Antibody Fv design against the Bacillus molybdopterin synthase sulfur carrier subunit

The target is the molybdopterin synthase sulfur carrier subunit from Bacillus: MITILLFANLREEVGSEKLAIIEKREMYVHQLKKWLKNNYQLQTLDKVMVAINEEFVTDEDIVKAGDIVAFIPPVSGG

The starting Fv, numbered sequentially along each chain, is: VH: DVQLQESGPSLVKPSQTLSLTCSVTGDSITSNHQSWIRKFPGNRLEYMGYVSRRGDLIYNPSLKSRISITRDTSKNQYYLDLNSVTTEDTATYYCANGPVGYWGQGTLVTVSA VL: DIVLTQSPATLSVTPGNSVSLSCRASQSLDKYLHWYQQKSHESPRLLIKYISTRASGIPSRFSGSGSGTDFTLSINSVETEDFGMYFCQQSESLYITFGGGTKLEIK

Backbone model:
């Protein structure tokens, strides 16, 4: 099970701050983003920071069962 | 600057295990994915597999029963073992960082009786 | 597996002229298509990552473009040091693959 934490506008777009995904296979972070866009009608995840188990990661980092993945949109007005 | 250097035997007999070492300088092997790639005669490249920053292993399915990638973070080295080699495994073997990044100079391994 | 098909296999060009090298994928790559150069007796060098981003130290005469399944490496005003092999690579899948290569040679 992969746990997804959604913040700010992503939480509002999905209507939840937390999702659970039952997945047995490893995937890239960018594949998870694509899955989320397709399944939850999210508009863009291109600019968000991603953390796995509280460590920032990139699109080519690997997500697996048991991970907690946070999607953190950029701060506006910066 | 990151530098990668392959080392190991240049000749291996069929049915033996091919074992190579990649020594990395200029960065920690835990800062990126660490890969093994080979180039066959005729310029065909094959991505053999990698170990992720967090230690996850991804192997090419065509090699999954024969390949093992391990690392020693205290030596800043990672290793390739390819079991049960045949002459079809003759290639230049490269280590590289990341899915996209810097490559070592390569080492030719010949599998011959 | 994602198959990458490069064409042409060999491209002959006079230095100073411009060329384009093609890479076609068996399925959409999003932005996860990269280009390497390999000169004789050298290891591959990263030229372009994520379709169009030049790697550090790569001259501006190299550029990448494309989307979906069709991608192009362009070399404006080819120089004598540019001759060699060019490979595309995808990282859309966990199972990374390369194209068969294009040999760029002097006409």
């Amino acid at each position: 099970m992969i746990t997804i934490l959604l913040f700010a506008n992503l939480r509002e777009e999905v209507g939840s701050e937390k999702l659970a995904i039952i997945e047995k296979r490893e995937m890239y972070v960018h594949q998870l983003k694509k899955w989320l866009k397709n399944n939850y009608q999210l508009q863009t995840l291109d600019k968000v920071m991603v953390a796995i188990n509280e460590e920032f990661v990139t699109d080519e980092d690997i997500v697996k069962a048991g991970d907690i993945v946070a999607f953190i949109p950029p701060v506006s007005g910066g | 600057d990151v530098q990668l250097q392959e080392s190991g035997p240049s000749l291996v007999k069929p049915s033996q295990t091919l074992s190579l070492t990649c020594s990395v300088t200029g960065d920690s092997i835990t800062s990126n994915h660490q890969s093994w790639i080979r180039k066959f005669p005729g310029n065909r490249l094959e991505y053999m597999g990698y170990v992720s920053r967090r230690g996850d292993l991804i192997y090419n399915p065509s090699l999954k029963s024969r390949i093992s990638i391990t690392r020693d973070t205290s030596k800043n080295q990672y290793y390739l073992d390819l079991n049960s080699v045949t002459t079809e495994d003759t290639a230049t073997y490269y280590c590289a960082n990341g899915p996209v990044g810097y490559w070592g100079q390569g080492t030719l391994v010949t599998v011959s009786a | 597996d994602i198959v990458l098909t490069q064409s042409p296999a060999t491209l002959s060009v006079t230095p100073g002229n411009s060329v384009s090298l093609s890479c076609r994928a068996s399925q959409s790559l999003d932005k996860y298509l990269h280009w390497y150069q390999q000169k004789s007796h050298e290891s591959p060098r990263l030229l372009i990552k994520y379709i169009s981003t030049r790697a550090s130290g790569i001259p501006s005469r190299f550029s990448g473009s494309g989307s979906g399944t069709d991608f192009t490496l362009s070399i404006n005003s080819v120089e004598t040091e540019d001759f060699g092999m060019y490979f595309c690579q995808q990282s859309e899948s966990l199972y990374i693959t390369f194209g068969g290569g294009t040999k760029l040679e002097i006409k």

All structures and binding outcomes here are predictions from modeled complexes, not measurements.

Heavy-chain R53Y appears detrimental to predicted binding. In the baseline, the best design so far, this CDR-H2 arginine forms a salt bridge with target D61. The tyrosine mutant cannot be placed on the target with confidence, so its contacts are unknown. A neutral ring is probably a poor substitute for a long, positively charged side chain beside an aspartate. The baseline keeps R53.

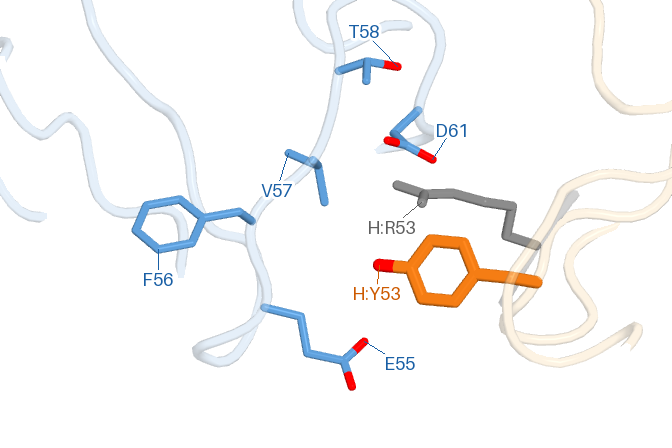
Heavy-chain R53Y near target E55, F56, V57, T58 and D61, with the old side chain in gray, the new one in orange and target residues in blue. Throughout, dashed lines are the polar contacts of just the one model drawn; the description keeps to bonds found in a majority of the models.

Carrying light-chain Y50D, the binder is expected to attach about as firmly as the baseline. The CDR-L2 tyrosine hydrogen-bonds to target E60, whereas the shorter aspartate makes no lasting contact. Elsewhere, heavy-chain Y50 loses touch with target I62, heavy-chain R54 loses its salt bridge to target D67, and the light-chain E92 backbone loses its hydrogen bond to target Q31. These interactions seem dispensable here, but the change brings no gain and is not kept.

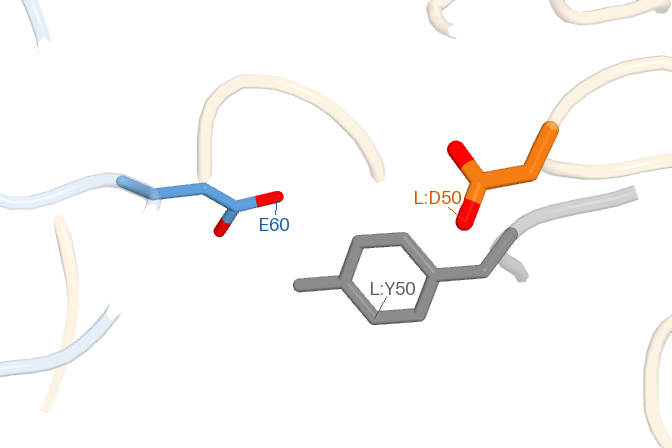
Light-chain Y50D and target E60.

Following heavy-chain R53F/R54S, the modeled complex is far less stable. Both CDR-H2 arginines face acidic target residues in the baseline: R53 pairs with D61, while R54 pairs with D67, rests against I52 and hydrogen-bonds to the I62 backbone. The mutant has no reliable binding geometry. Stripping the positive charge from this part of the loop is a likely cause, though the effect cannot be divided between the two changes. Both arginines stay.

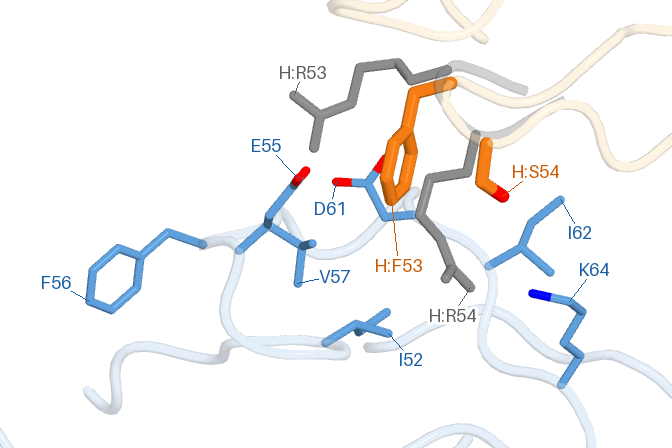
Heavy-chain R53F/R54S with target I52, E55, F56, V57, D61, I62 and K64.

With heavy-chain R54K installed, the Fv is predicted to be a roughly equivalent binder. The lysine gives up the arginine's contacts with target I52, I62 and D67 and forms a salt bridge with target E55 instead. This suggests that a flexible positive side chain can find more than one acidic partner here, and that the particular contacts of arginine are not essential. The baseline retains R54.

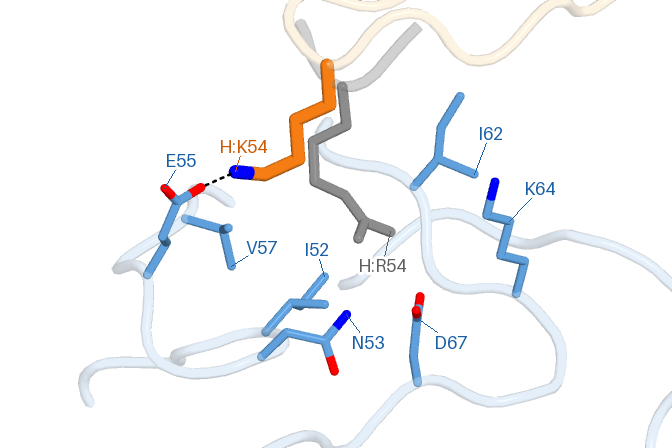
Heavy-chain R54K among target I52, N53, E55, V57, I62, K64 and D67.

On this prediction, light-chain Y32H would make little difference to binding. The CDR-L1 tyrosine lies against H30, in a helix of the target, and histidine does the same. The smaller ring apparently serves as well without the tyrosine hydroxyl, but it picks up no new partner and is not adopted.

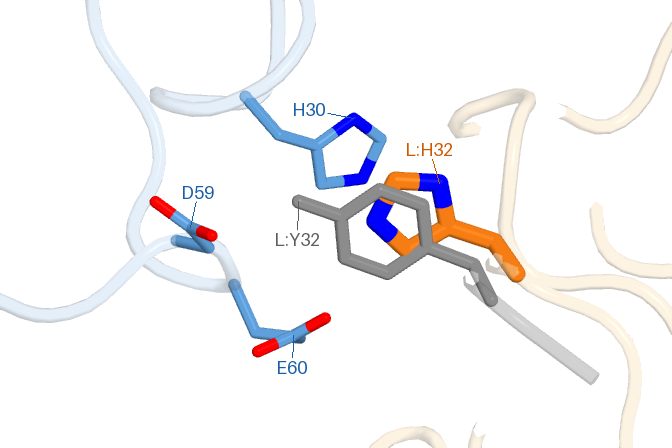
Light-chain Y32H beside target H30, D59 and E60.

Light-chain L94Y appears to harm binding in the model. The CDR-L3 leucine nestles against target E26, M27, Y28 and I62, touching two separate stretches of the target chain. With tyrosine there, the position of the binder becomes uncertain. One plausible reading is that the site suits the shape of leucine and has trouble accommodating a longer, rigid ring with a polar tip. L94 remains.

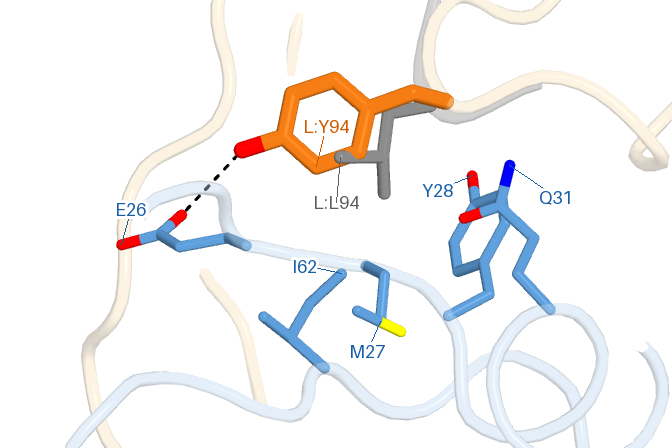
Light-chain L94Y with target E26, M27, Y28, Q31 and I62.

Carrying heavy-chain D56Y, the binder is predicted to hold the target with much the same firmness. The CDR-H2 aspartate lies against target K64 and forms a salt bridge with it. Tyrosine gives up the charge pairing but leans on both K64 and I62 of the target. Nearby, heavy-chain R53 gains a hydrogen bond to the target F56 backbone, and heavy-chain R54 gains a salt bridge with target E55. The new contacts may simply offset the lost one, so an acid does not seem necessary at this position. The change is set aside.

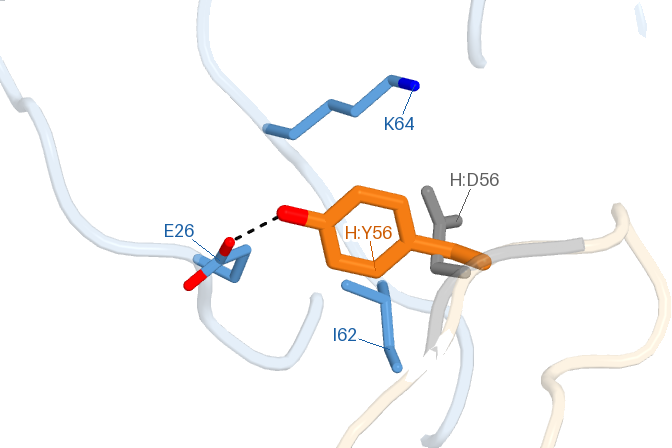
Heavy-chain D56Y near target E26, I62 and K64.

Following heavy-chain R53Y and light-chain Y50R together, the complex is computed to be less stable. The changes remove the arginine that pairs with target D61 and the tyrosine that hydrogen-bonds to target E60. An arginine near E60 could in principle form a salt bridge, but the mutant is modeled too uncertainly to tell. Since R53Y is unfavorable alone, the result says little about Y50R beyond its failure to rescue that change. Neither is kept.

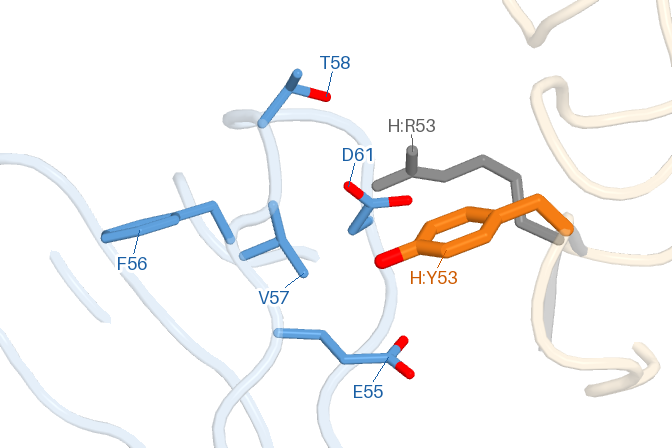
Heavy-chain R53Y, one change of the pair, with target E55, F56, V57, T58 and D61.

With light-chain S91F installed, the Fv should be a comparable binder, according to the model. This CDR-L3 residue hydrogen-bonds to target H30 through its backbone, so the bond can survive a change of side chain, and it does. The phenyl ring adds contact with target E60, while heavy-chain Y50 loses contact with target I62 and the light-chain E92 backbone loses its bond to target Q31. Gains and losses appear to cancel, and S91 stays.

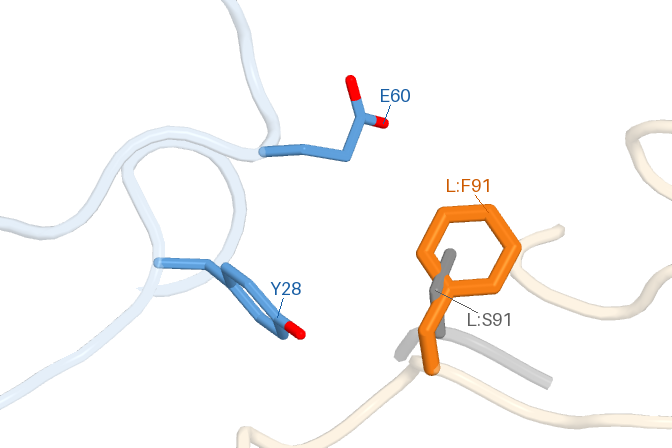
Light-chain S91F with target Y28 and E60.

On this prediction, light-chain Y32V would leave binding about where it is. Valine still touches target H30, as the tyrosine does, although heavy-chain Y50 again slips away from target I62. Taken with the histidine mutant, this suggests that the baseline level of contact with H30 needs neither a hydroxyl nor an aromatic ring. The baseline is unchanged.

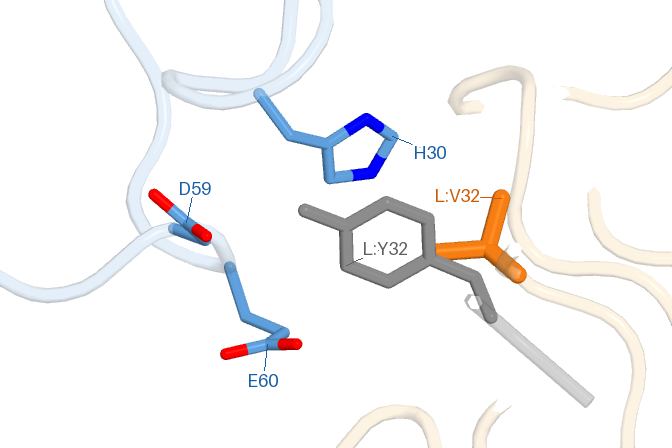
Light-chain Y32V beside target H30, D59 and E60.

Light-chain Y32W appears beneficial to predicted binding. Where tyrosine only rests against target H30, tryptophan also hydrogen-bonds to it and extends over target D59 and E60. The broad indole ring, with its hydrogen-bonding nitrogen, seems able to span from the target helix to the neighboring acidic loop. Tyrosine, histidine and valine all contact H30 alone, which may be why they perform alike. Y32W enters the baseline.

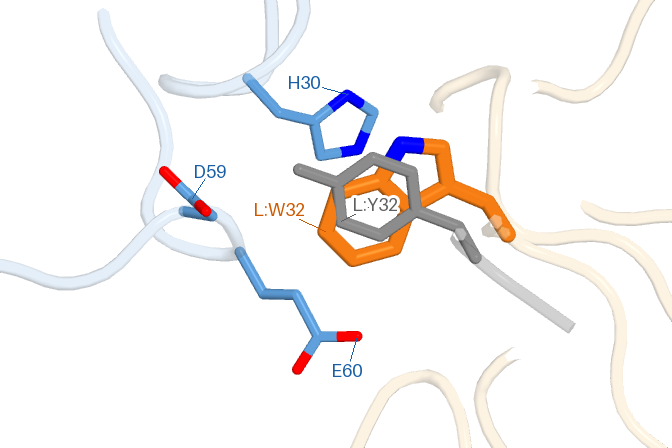
Light-chain Y32W with target H30, D59 and E60.

Carrying heavy-chain Y50W, the binder is expected to attach more firmly than the new baseline. The CDR-H2 tyrosine hydrogen-bonds to target Y28 and touches target I62. Tryptophan drops the hydrogen bond and lies against both side chains. CDR-L3 adjusts as well: the light-chain S91 backbone switches its hydrogen bond from target H30 to Y28, and the light-chain S93 backbone also bonds to Y28. The inference is that this aromatic and aliphatic patch favors a nonpolar ring face over a hydroxyl. Y50W joins the baseline.

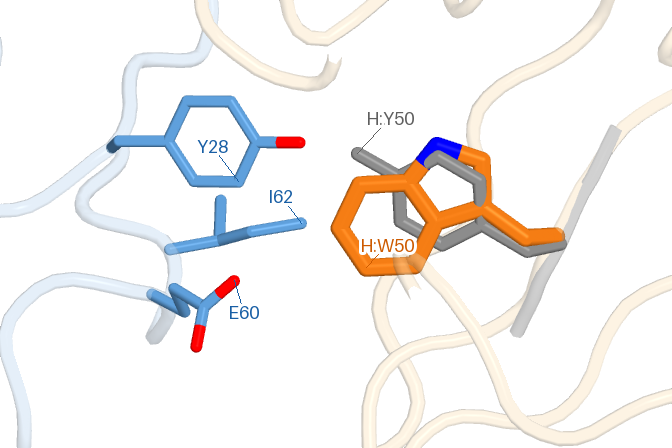
Heavy-chain Y50W with target Y28, E60 and I62.

Following light-chain L29D, the modeled complex is about equally stable. Neither leucine nor aspartate at this CDR-L1 position makes a persistent contact with the target. Elsewhere, light-chain E92 regains a salt bridge to target K34 that it has in the starting design, and heavy-chain R54 no longer sits close to the like charge of target K64. Those shifts look favorable but bring no clear benefit, and the change is not carried forward.

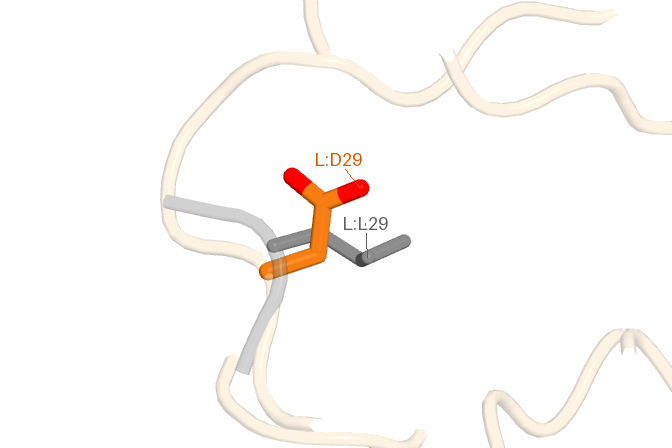
Light-chain L29D, with no target residue close enough to be drawn.

With light-chain Y50G/L94I installed, the Fv is predicted to be a far inferior binder. Glycine loses both the hydrogen bond and the side-chain contact that Y50 makes with target E60. Isoleucine keeps the leucine's contacts with target E26, M27 and Y28 but misses I62. Heavy-chain I58 also loses target I62, and the light-chain S91 backbone loses its bond to target Y28; a salt bridge from light-chain E92 to target K34 does not compensate. The earlier tolerance of Y50D hints that the branching of residue 94 matters, but that was another baseline, and glycine may also loosen CDR-L2. Neither change can be blamed alone, and both are dropped.

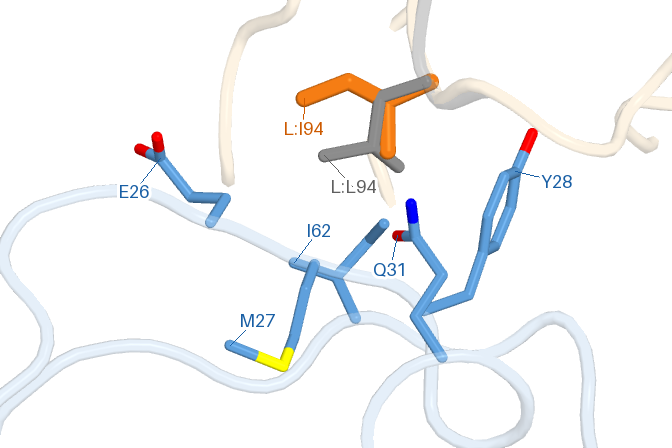
Light-chain L94I, one change of the pair, with target E26, M27, Y28, Q31 and I62.

On this prediction, heavy-chain W50F would make binding essentially no different. Phenylalanine keeps the tryptophan's contact with target I62 but not with Y28. The light-chain S91 and S93 backbones release target Y28, with S91 returning to target H30. Heavy-chain I58 loses target I62, while heavy-chain P99 gains contact with target E60. That phenylalanine matches tryptophan fits a preference for a nonpolar ring over tyrosine, and suggests that the rearrangement around Y28 is not required for the benefit. The baseline keeps W50.

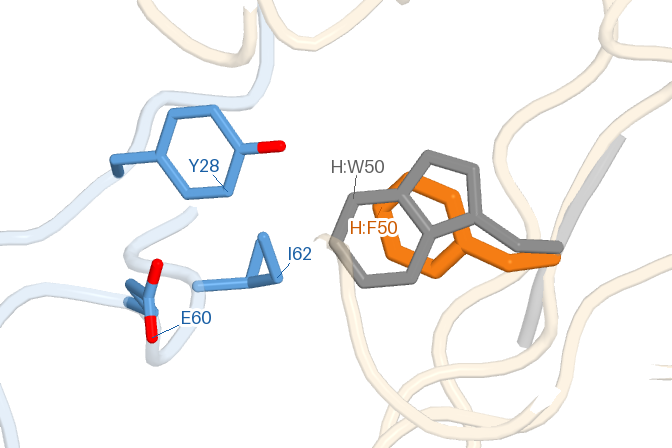
Heavy-chain W50F with target Y28, E60 and I62.

Heavy-chain D56N combined with light-chain I96W appears to improve binding in the model. Asparagine keeps the contact that D56 now makes with target I62 but loses target K64, salt bridge included. In CDR-L3, I96 only grazes target Y28, whereas tryptophan reaches it with a hydrogen bond. Heavy-chain R54 gains contact with target V57, loses its salt bridge to target D67 and is no longer close to the positive charge of target K64. Heavy-chain S52 loses contact with target I62. The new bond to Y28 and the relief of charge repulsion are both plausible contributors, but neither change is tested alone. Both are kept.

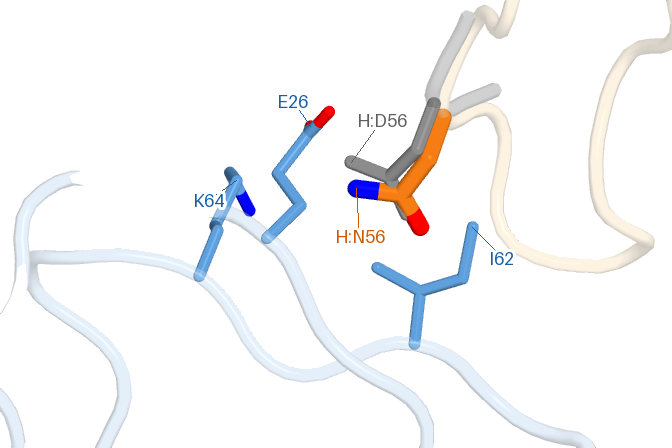
Heavy-chain D56N, one change of the pair, near target E26, I62 and K64.

The best design overall carries heavy-chain Y50W/D56N and light-chain Y32W/I96W. It is predicted to bind far better than the starting Fv, with moderate confidence in the modeled interface. Its sequence is: VH: DVQLQESGPSLVKPSQTLSLTCSVTGDSITSNHQSWIRKFPGNRLEYMGWVSRRGNLIYNPSLKSRISITRDTSKNQYYLDLNSVTTEDTATYYCANGPVGYWGQGTLVTVSA VL: DIVLTQSPATLSVTPGNSVSLSCRASQSLDKWLHWYQQKSHESPRLLIKYISTRASGIPSRFSGSGSGTDFTLSINSVETEDFGMYFCQQSESLYWTFGGGTKLEIK

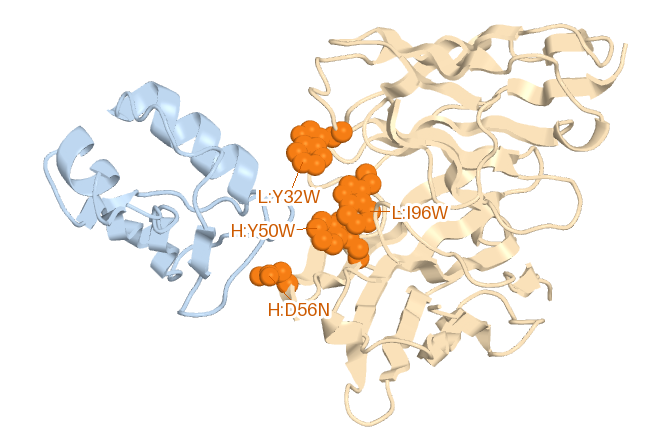
The whole final complex, with the target in pale blue, the binder in pale orange and the side chains that differ from the start as orange spheres.

The predictions favor a binder that covers target Y28 and I62 with nonpolar side chains and surrounds them with hydrogen bonds. Light-chain L94 touches both residues, and heavy-chain W50, N56 and I58 gather around I62. Heavy-chain position 50 does best with a nonpolar ring, either tryptophan or phenylalanine. Target Y28 takes hydrogen bonds from the light-chain S91 and S93 backbones and from light-chain W96, whose benefit is seen only together with heavy-chain D56N. At light-chain position 32, the preference is for tryptophan, which is broad enough to bridge target H30 and E60. Target E60 also hydrogen-bonds to light-chain Y50 and, through its backbone, to heavy-chain H33.

Opposite the acidic target residues E55 and D61, the predictions favor positive charge: arginine at heavy-chain position 53, and arginine or lysine at 54. A salt bridge to target K64 appears optional. The changes to avoid are an aromatic residue in place of heavy-chain R53, above all when R54 loses its charge too, tyrosine in place of light-chain L94, and the light-chain combination Y50G/L94I.